Editing an antibody Fv against YazB

The target was YazB, a helix-turn-helix transcriptional regulator from Bacillales, or possibly one domain of it. The site spanned helices and loops, combining an acidic patch with hydrophobic and basic side chains.

Target sequence: MEKFDLAPRIRAFRKLKGYTQTELAEKMGVSVSIIGAIERGTRHADAKTLNRIAEVLGLDPDEIGTPGSARKEWNS

Starting Fv: VH: QVQLQQSGAELVKPGASVKLSCKASGYTFTSRAMNWVRQRPEQGLEWIGWIYPNSGSTQYNEKFKGKATLTTDTSSSTAYMQLSRLTSEDSAVYFCARNGFPGGLAYWGQGTLVTVSA VL: DIVMTQSPATLSVTPGDRVSLSCRASQSIRNALHWYQQKSHESPRLLIKYAKMLASGIPSRFSGSGSGSDFTLSINSVEPEDVGVYYCQNDYDKLRTFGAGTKLELK

Structure prediction before any mutation:
Amino acid sequence: MEKFDLAPRIRAFRKLKGYTQTELAEKMGVSVSIIGAIERGTRHADAKTLNRIAEVLGLDPDEIGTPGSARKEWNS
Amino acid sequence: QVQLQQSGAELVKPGASVKLSCKASGYTFTSRAMNWVRQRPEQGLEWIGWIYPNSGSTQYNEKFKGKATLTTDTSSSTAYMQLSRLTSEDSAVYFCARNGFPGGLAYWGQGTLVTVSA
Amino acid sequence: DIVMTQSPATLSVTPGDRVSLSCRASQSIRNALHWYQQKSHESPRLLIKYAKMLASGIPSRFSGSGSGSDFTLSINSVEPEDVGVYYCQNDYDKLRTFGAGTKLELK
Repeated sequence: MEKFDLAPRIRAFRKLKGYTQTELAEKMGVSVSIIGAIERGTRHADAKTLNRIAEVLGLDPDEIGTPGSARKEWNS
Repeated sequence: QVQLQQSGAELVKPGASVKLSCKASGYTFTSRAMNWVRQRPEQGLEWIGWIYPNSGSTQYNEKFKGKATLTTDTSSSTAYMQLSRLTSEDSAVYFCARNGFPGGLAYWGQGTLVTVSA
Repeated sequence: DIVMTQSPATLSVTPGDRVSLSCRASQSIRNALHWYQQKSHESPRLLIKYAKMLASGIPSRFSGSGSGSDFTLSINSVEPEDVGVYYCQNDYDKLRTFGAGTKLELK
């Protein structure tokens, strides 16, 4: 089973979109430590939180939740 | 290999509707959103919207709300766009396109020409 | 709405030239900018994603730079097959707006 781990995927998209952790946290109304913990995988991001992250970053719903084929295309 | 095969050219009268198709292969159809893009003669590209076949969720460019309706048939791996109340301003090539990862429209259909003529 | 402005509208070049195409957003879109090439009678082709990342299969003579609201596509030595129209696309908000394009043609 091939999955692109969620925590590093969130970090990758944040960086690609050009946000710092602080900027993402500000837009979400949370502390930067919460964003950092989510990106390190030490804090669970439930579906509501993931949807809010995608909304702030301007991502389509499939961009966060598409593990296997996303890995292949990311390296292309 | 990802392929998007679009339906053939359409010649229609003003006021009519047309339904364009985009058959996908080479990936799990329900896992990725399908985008639609208009290109009018000698003009640039305009993003129309996307539909996510997994949930039926859509996002439209406000300009195309009421003009375009996006649907899918997951059993045939086909996305559709219906264009309603056609006018000469709707004459264009219409593309379906799918994002690559992590973004950017990496996969395009060949386009469908729609000509609206009295 | 975010407006994407491309300049020049047309650029006439000689093979071997170094060229730069400009794309400006009406507000900051950070790094969320993609570039496409469309040759005559073809579908668009993704060239650059997220301002600077070269898409798969794209020659290294293409490169992207910029962030925020000012972006540049560069071709360090134009080849005859590079003739076509180049579009930038905003991917910062949910509207995915395109610029009007820059036509690259041979002198």

All structures and binding outcomes described here were computed, not measured. Binder residues are marked VH or VL, unmarked residues belong to the target, and numbering is sequential along each chain.

In the starting model, VH Trp50, VH Asn99 and VL Arg96 converged on target Asp60, while VH Arg32 paired with Asp62 and Glu73. VH Phe101 and VH Pro102 lay against Phe13 and Trp74, and the VL loops covered Leu16 through Tyr19.

The first mutant, VH Gly100Ala with VL Ser56Asn, scored about level with the start. Before and after, VH position 100 only grazed Glu73 and VL position 56 only grazed Ser76, so neither edit added a firm contact. The starting design remained the running best.

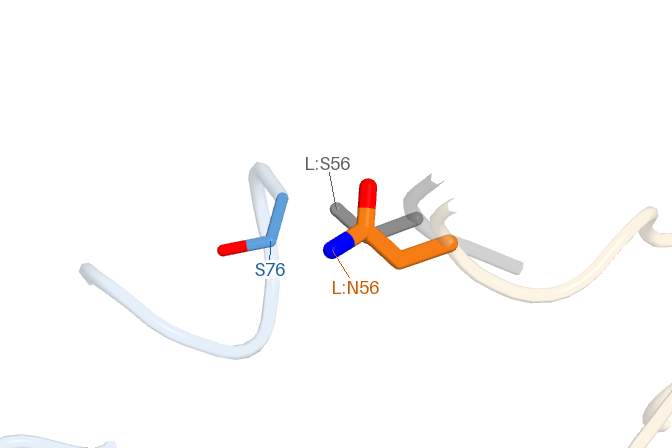
VL Ser56Asn beside target Ser76, with the old side chain gray, the new one orange and the target blue. The close-ups each come from a single predicted structure, whose polar contacts are dashed; the text counts only contacts that most of the models share.

Combining VH Phe101Tyr, VH Pro102Leu and VL Ser56Ile weakened predicted binding. The two original CDR-H3 residues had packed against Phe13 and Trp74, with the proline also reaching Leu16. The mutant could not be placed reliably on the target, so crowding of this hydrophobic patch was only a possible explanation.

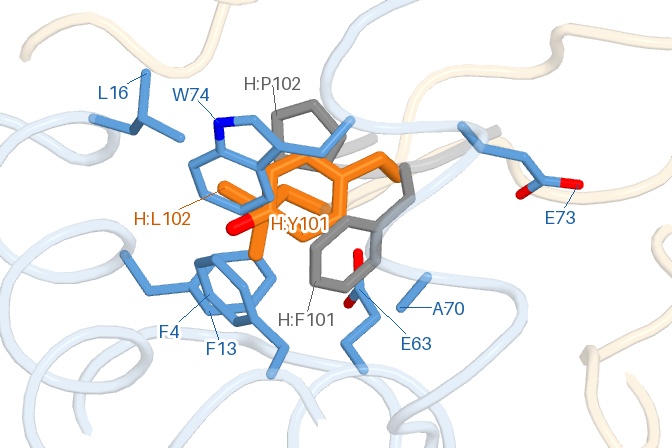
VH Phe101Tyr and VH Pro102Leu overlaid on the earlier pose, near target Phe13, Leu16 and Trp74.

VL Asn31Leu increased predicted affinity and became the running best. In CDR-L1, asparagine had rested against Gly18; leucine kept that contact, reached Leu16 and formed a backbone hydrogen bond with Lys17. A nonpolar side chain plausibly settled the loop against this helix end. Elsewhere, VH Phe101 and VL Met53 gained contacts with Asn75.

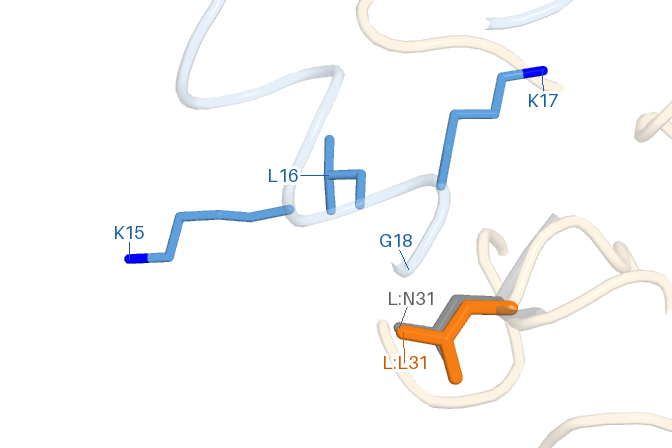
VL Asn31Leu with target Lys15, Leu16, Lys17 and Gly18.

The mutant carrying VH Arg32Tyr, VL Ala32Tyr and VL Arg96Tyr scored far below the running best. VH Arg32 had formed salt bridges with Asp62 and Glu73, and VL Arg96 with Asp60, while the small VL Ala32 had just brushed Lys17. No dependable pose emerged. Removing positive charges that faced acidic residues was a likely cause, although the added bulk could also have mattered.

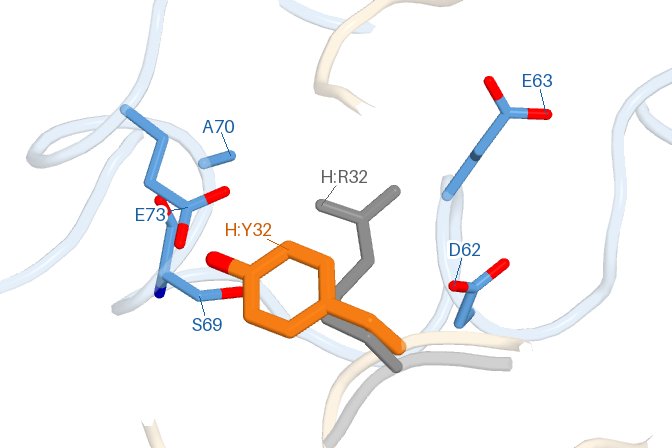
VH Arg32Tyr overlaid on the earlier pose, near target Asp62, Glu63 and Glu73.

VL Tyr92Leu with VL Asp93Thr came out ahead in the prediction, and both CDR-L3 edits were kept. Leucine preserved the packing against Tyr19 without the tyrosine's hydrogen bond, suggesting that bond was dispensable. VL position 93 made no lasting contact in either form. Shedding a negative charge may have helped near an acidic patch, but the contacts did not explain the gain.

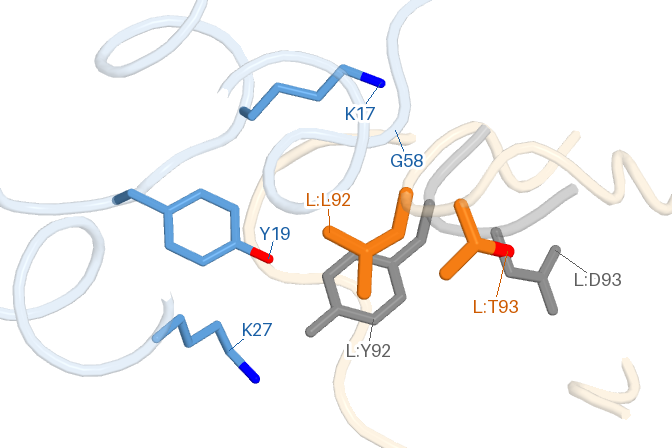
VL Tyr92Leu and VL Asp93Thr with target Lys17, Tyr19, Lys27 and Gly58.

With VL Arg96His alone, predicted affinity decreased. The arginine's salt bridge to Asp60 gave way to a marginal touch, presumably because histidine is shorter and mostly uncharged. VL Asp91 also came close to the like-charged Glu63, and VH Phe101 lost its backbone bond with Asn75.

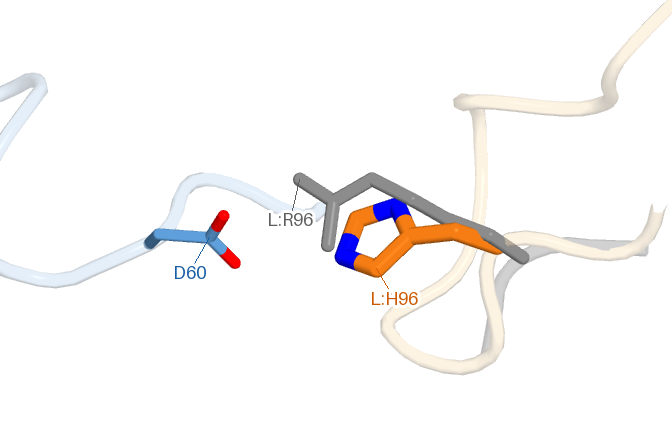
VL Arg96His beside target Asp60.

VH Asn99Gln together with VL Asp91Arg strengthened predicted binding, giving a new running best. The asparagine had by now only skimmed Asp60 and Glu63, whereas the longer glutamine hydrogen-bonded to the former and packed against the latter. VL Arg91 exchanged the aspartate's salt bridge with Lys17 for bridges to Asp60 and Glu63, and bonded to the Gly58 backbone. Together these gains apparently outweighed placing a positive charge near Lys17 and losing the bridge from VH Arg98 to Glu73.

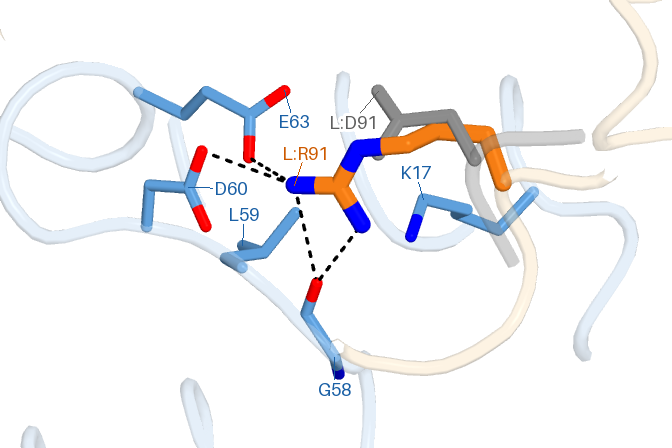
VL Asp91Arg with target Lys17, Gly58, Asp60 and Glu63.

Pairing VH Asn54Phe with VL Ser56Arg left predicted affinity essentially unchanged, and the pair was not adopted. Neither residue at VH position 54 in CDR-H2 held a contact. In CDR-L2, the serine had been free of the target, and arginine only just reached Asn75.

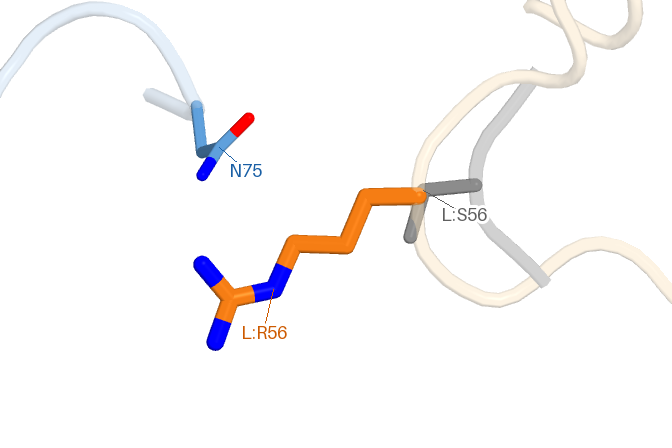
VL Ser56Arg beside target Asn75.

VL Ile29Val, VL Leu31Met and VL Arg96Tyr in combination made predicted binding much weaker. Valine lost only a faint contact with Lys17, and methionine retained the leucine's interactions while adding packing against Lys17. Tyrosine, however, could not replace the salt bridge to Asp60, and VH Arg32 lost its bridge to Asp62. The loosened hold on the acidic patch seemed the likeliest cause, though the edits were not separated.

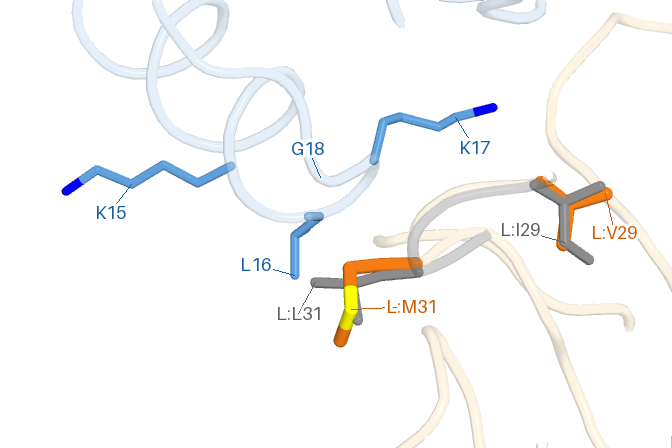
VL Leu31Met and VL Ile29Val with target Lys15 through Gly18.

VL Arg30Tyr plus the reversion VL Arg91Asp fell far behind in the prediction. Tyrosine lay against Gly18, Tyr19, Glu23 and Lys27, but lacked the arginine's salt bridge to Glu23 and its bond to the Gly18 backbone. VL Asp91 surrendered the bridges to Asp60 and Glu63, and VH Arg32 and VH Ala33 lost their bonds to Asp62. Broader packing apparently could not offset the lost charge pairing.

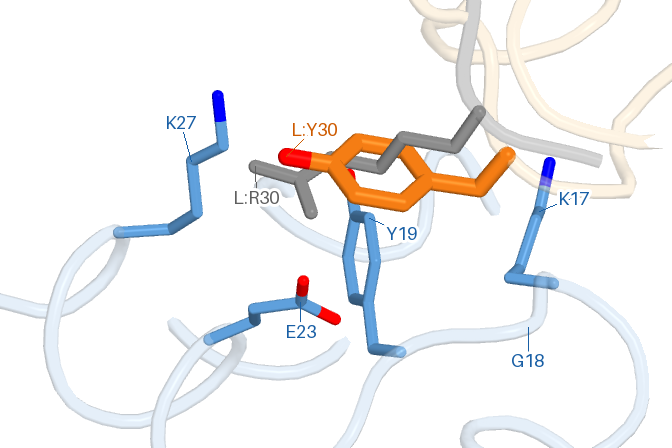
VL Arg30Tyr with target Gly18, Tyr19, Glu23 and Lys27.

With VH Pro102Asn and VL Leu31Asp, predicted affinity decreased sharply. Asparagine lost the proline's packing against Phe13 and Leu16. Aspartate hardly engaged Lys15 through Gly18, giving up the leucine's packing and its backbone bond with Lys17. Both edits put strongly polar groups near hydrophobic surface, where shedding water is costly, and either could have driven the decline.

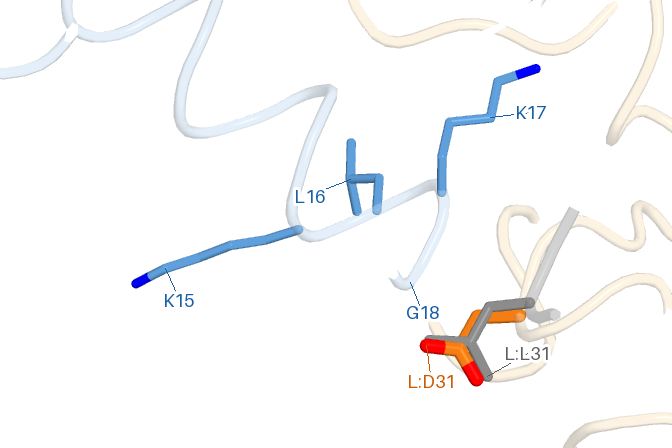
VL Leu31Asp with target Lys15 through Gly18.

The mutant with VH Tyr52Phe and VH Pro102Thr scored about even with the running best, which stayed in place. Phenylalanine kept the tyrosine's contact with Pro61 but not Asp62, and threonine kept the proline's contact with Leu16 but not Phe13. Threonine's methyl group may have preserved enough packing, and new contacts between VH Phe101 and Arg9 may have compensated.

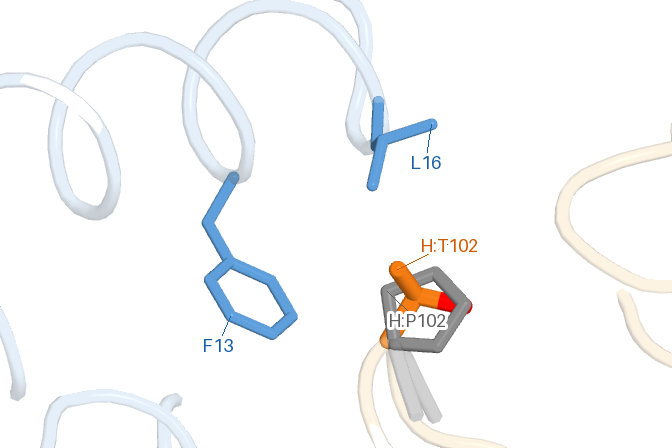
VH Pro102Thr with target Phe13 and Leu16.

VH Phe101Tyr, VL Leu31Gln and VL Arg96His together made no appreciable difference to predicted binding and were not retained. Tyrosine still lay against Trp74 and also met Phe13, though a backbone bond with Ser76 was lost. Glutamine packed against Leu16 and Gly18, replacing the bond to Lys17 with bonds to the Lys15 and Leu16 backbone. Histidine this time hydrogen-bonded to Asp60. That bond, with VL Arg91 now supplying charge nearby, might explain why losing the salt bridge was tolerated here.

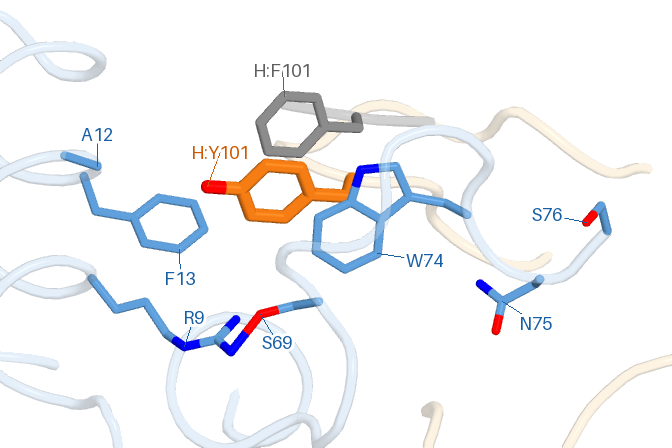
VH Phe101Tyr with target Arg9, Phe13, Trp74 and Ser76.

On its own, VH Asn54Phe scored on a par with the running best and was set aside. Unlike the asparagine, the ring reached Pro67, and VH Tyr52 gained contacts with Thr66. These additions at the rim of the site seemed to contribute little.

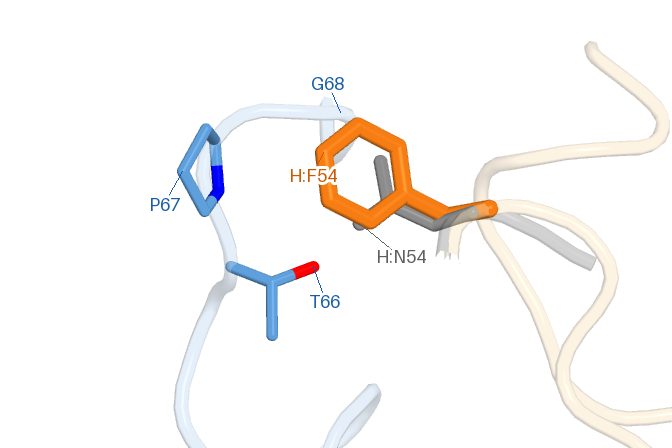
VH Asn54Phe with target Thr66, Pro67 and Gly68.

VL Leu92Met with VL Arg96Phe came out behind in the prediction. Methionine still rested on Tyr19 but lost the leucine's backbone bond to Lys17. Phenylalanine, with neither a charge nor a side-chain hydrogen-bond donor, scarcely met Asp60, where arginine had formed a salt bridge. That loss probably outweighed the restored bridge from VH Arg98 to Glu73 and the backbone bonds that VH Phe101 gained with Asn75 and Ser76.

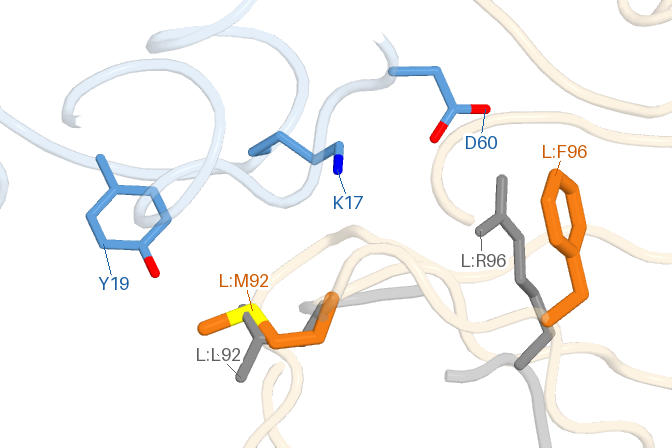
VL Leu92Met and VL Arg96Phe with target Lys17, Tyr19 and Asp60.

VH Asn54Phe combined with VH Gly100Ser and VL Lys94Thr scored above the running best, and all three edits were kept. The phenylalanine made no stable contact, and serine, like glycine, only grazed Ser76. VL Lys94 had leaned on Gly58, whereas threonine hydrogen-bonded to Asp60. That bond was a plausible contributor, although no mutant isolated it. Meanwhile, VH Arg32 left Asp62 to bond with Ser76, close to the like-charged Lys72, and VL Leu92 lost its packing against Tyr19.

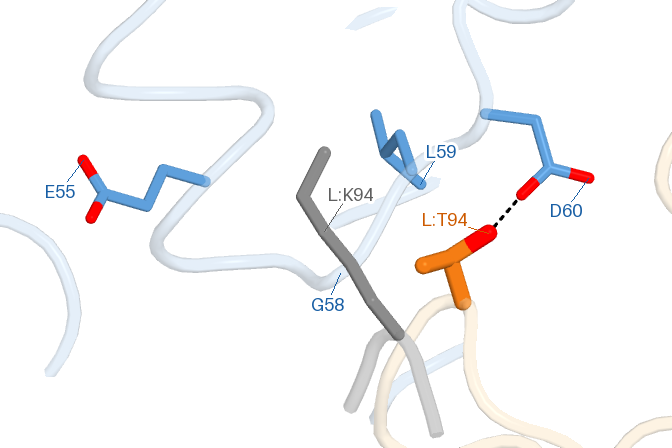
VL Lys94Thr with target Glu55, Gly58, Leu59 and Asp60.

This last mutant was the best design overall, scoring far above the start with a confidently predicted interface. It carried Asn54Phe, Asn99Gln and Gly100Ser in VH, and Asn31Leu, Asp91Arg, Tyr92Leu, Asp93Thr and Lys94Thr in VL.

Final Fv: VH: QVQLQQSGAELVKPGASVKLSCKASGYTFTSRAMNWVRQRPEQGLEWIGWIYPFSGSTQYNEKFKGKATLTTDTSSSTAYMQLSRLTSEDSAVYFCARQSFPGGLAYWGQGTLVTVSA VL: DIVMTQSPATLSVTPGDRVSLSCRASQSIRLALHWYQQKSHESPRLLIKYAKMLASGIPSRFSGSGSGSDFTLSINSVEPEDVGVYYCQNRLTTLRTFGAGTKLELK

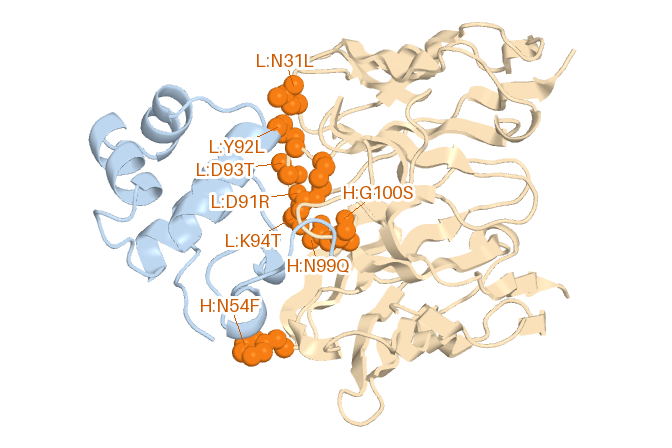
The whole final complex, with the target pale blue, the binder pale orange and side chains that differ from the start as orange spheres.

Above all, the predictions favored positive charges and hydrogen-bond donors around target Asp60 and Glu63. Arginines at VL positions 91 and 96 supplied the salt bridges, supported by hydrogen bonds from VH Trp50, VH Gln99 and VL Thr94, while VL Arg30 made a separate bridge to Glu23. The hydrophobic patch of Phe13, Leu16 and Trp74 suited an aromatic ring at VH position 101 and a compact residue, proline or possibly threonine, at VH position 102. Along Leu16 through Gly18, the predictions favored leucine over asparagine at VL position 31, with glutamine tolerated in one combination.

The predictions argued against phenylalanine or tyrosine at VL position 96, and histidine there was tolerated only in the mutant where it still bonded to Asp60. Tyrosine in place of VH Arg32 or VL Arg30, aspartate at VL positions 31 or 91, and leucine or asparagine at VH position 102 also appeared best avoided, although each was tested only alongside other edits. Changes at the rim, at VH position 54 and VL position 56, showed no predicted benefit of their own.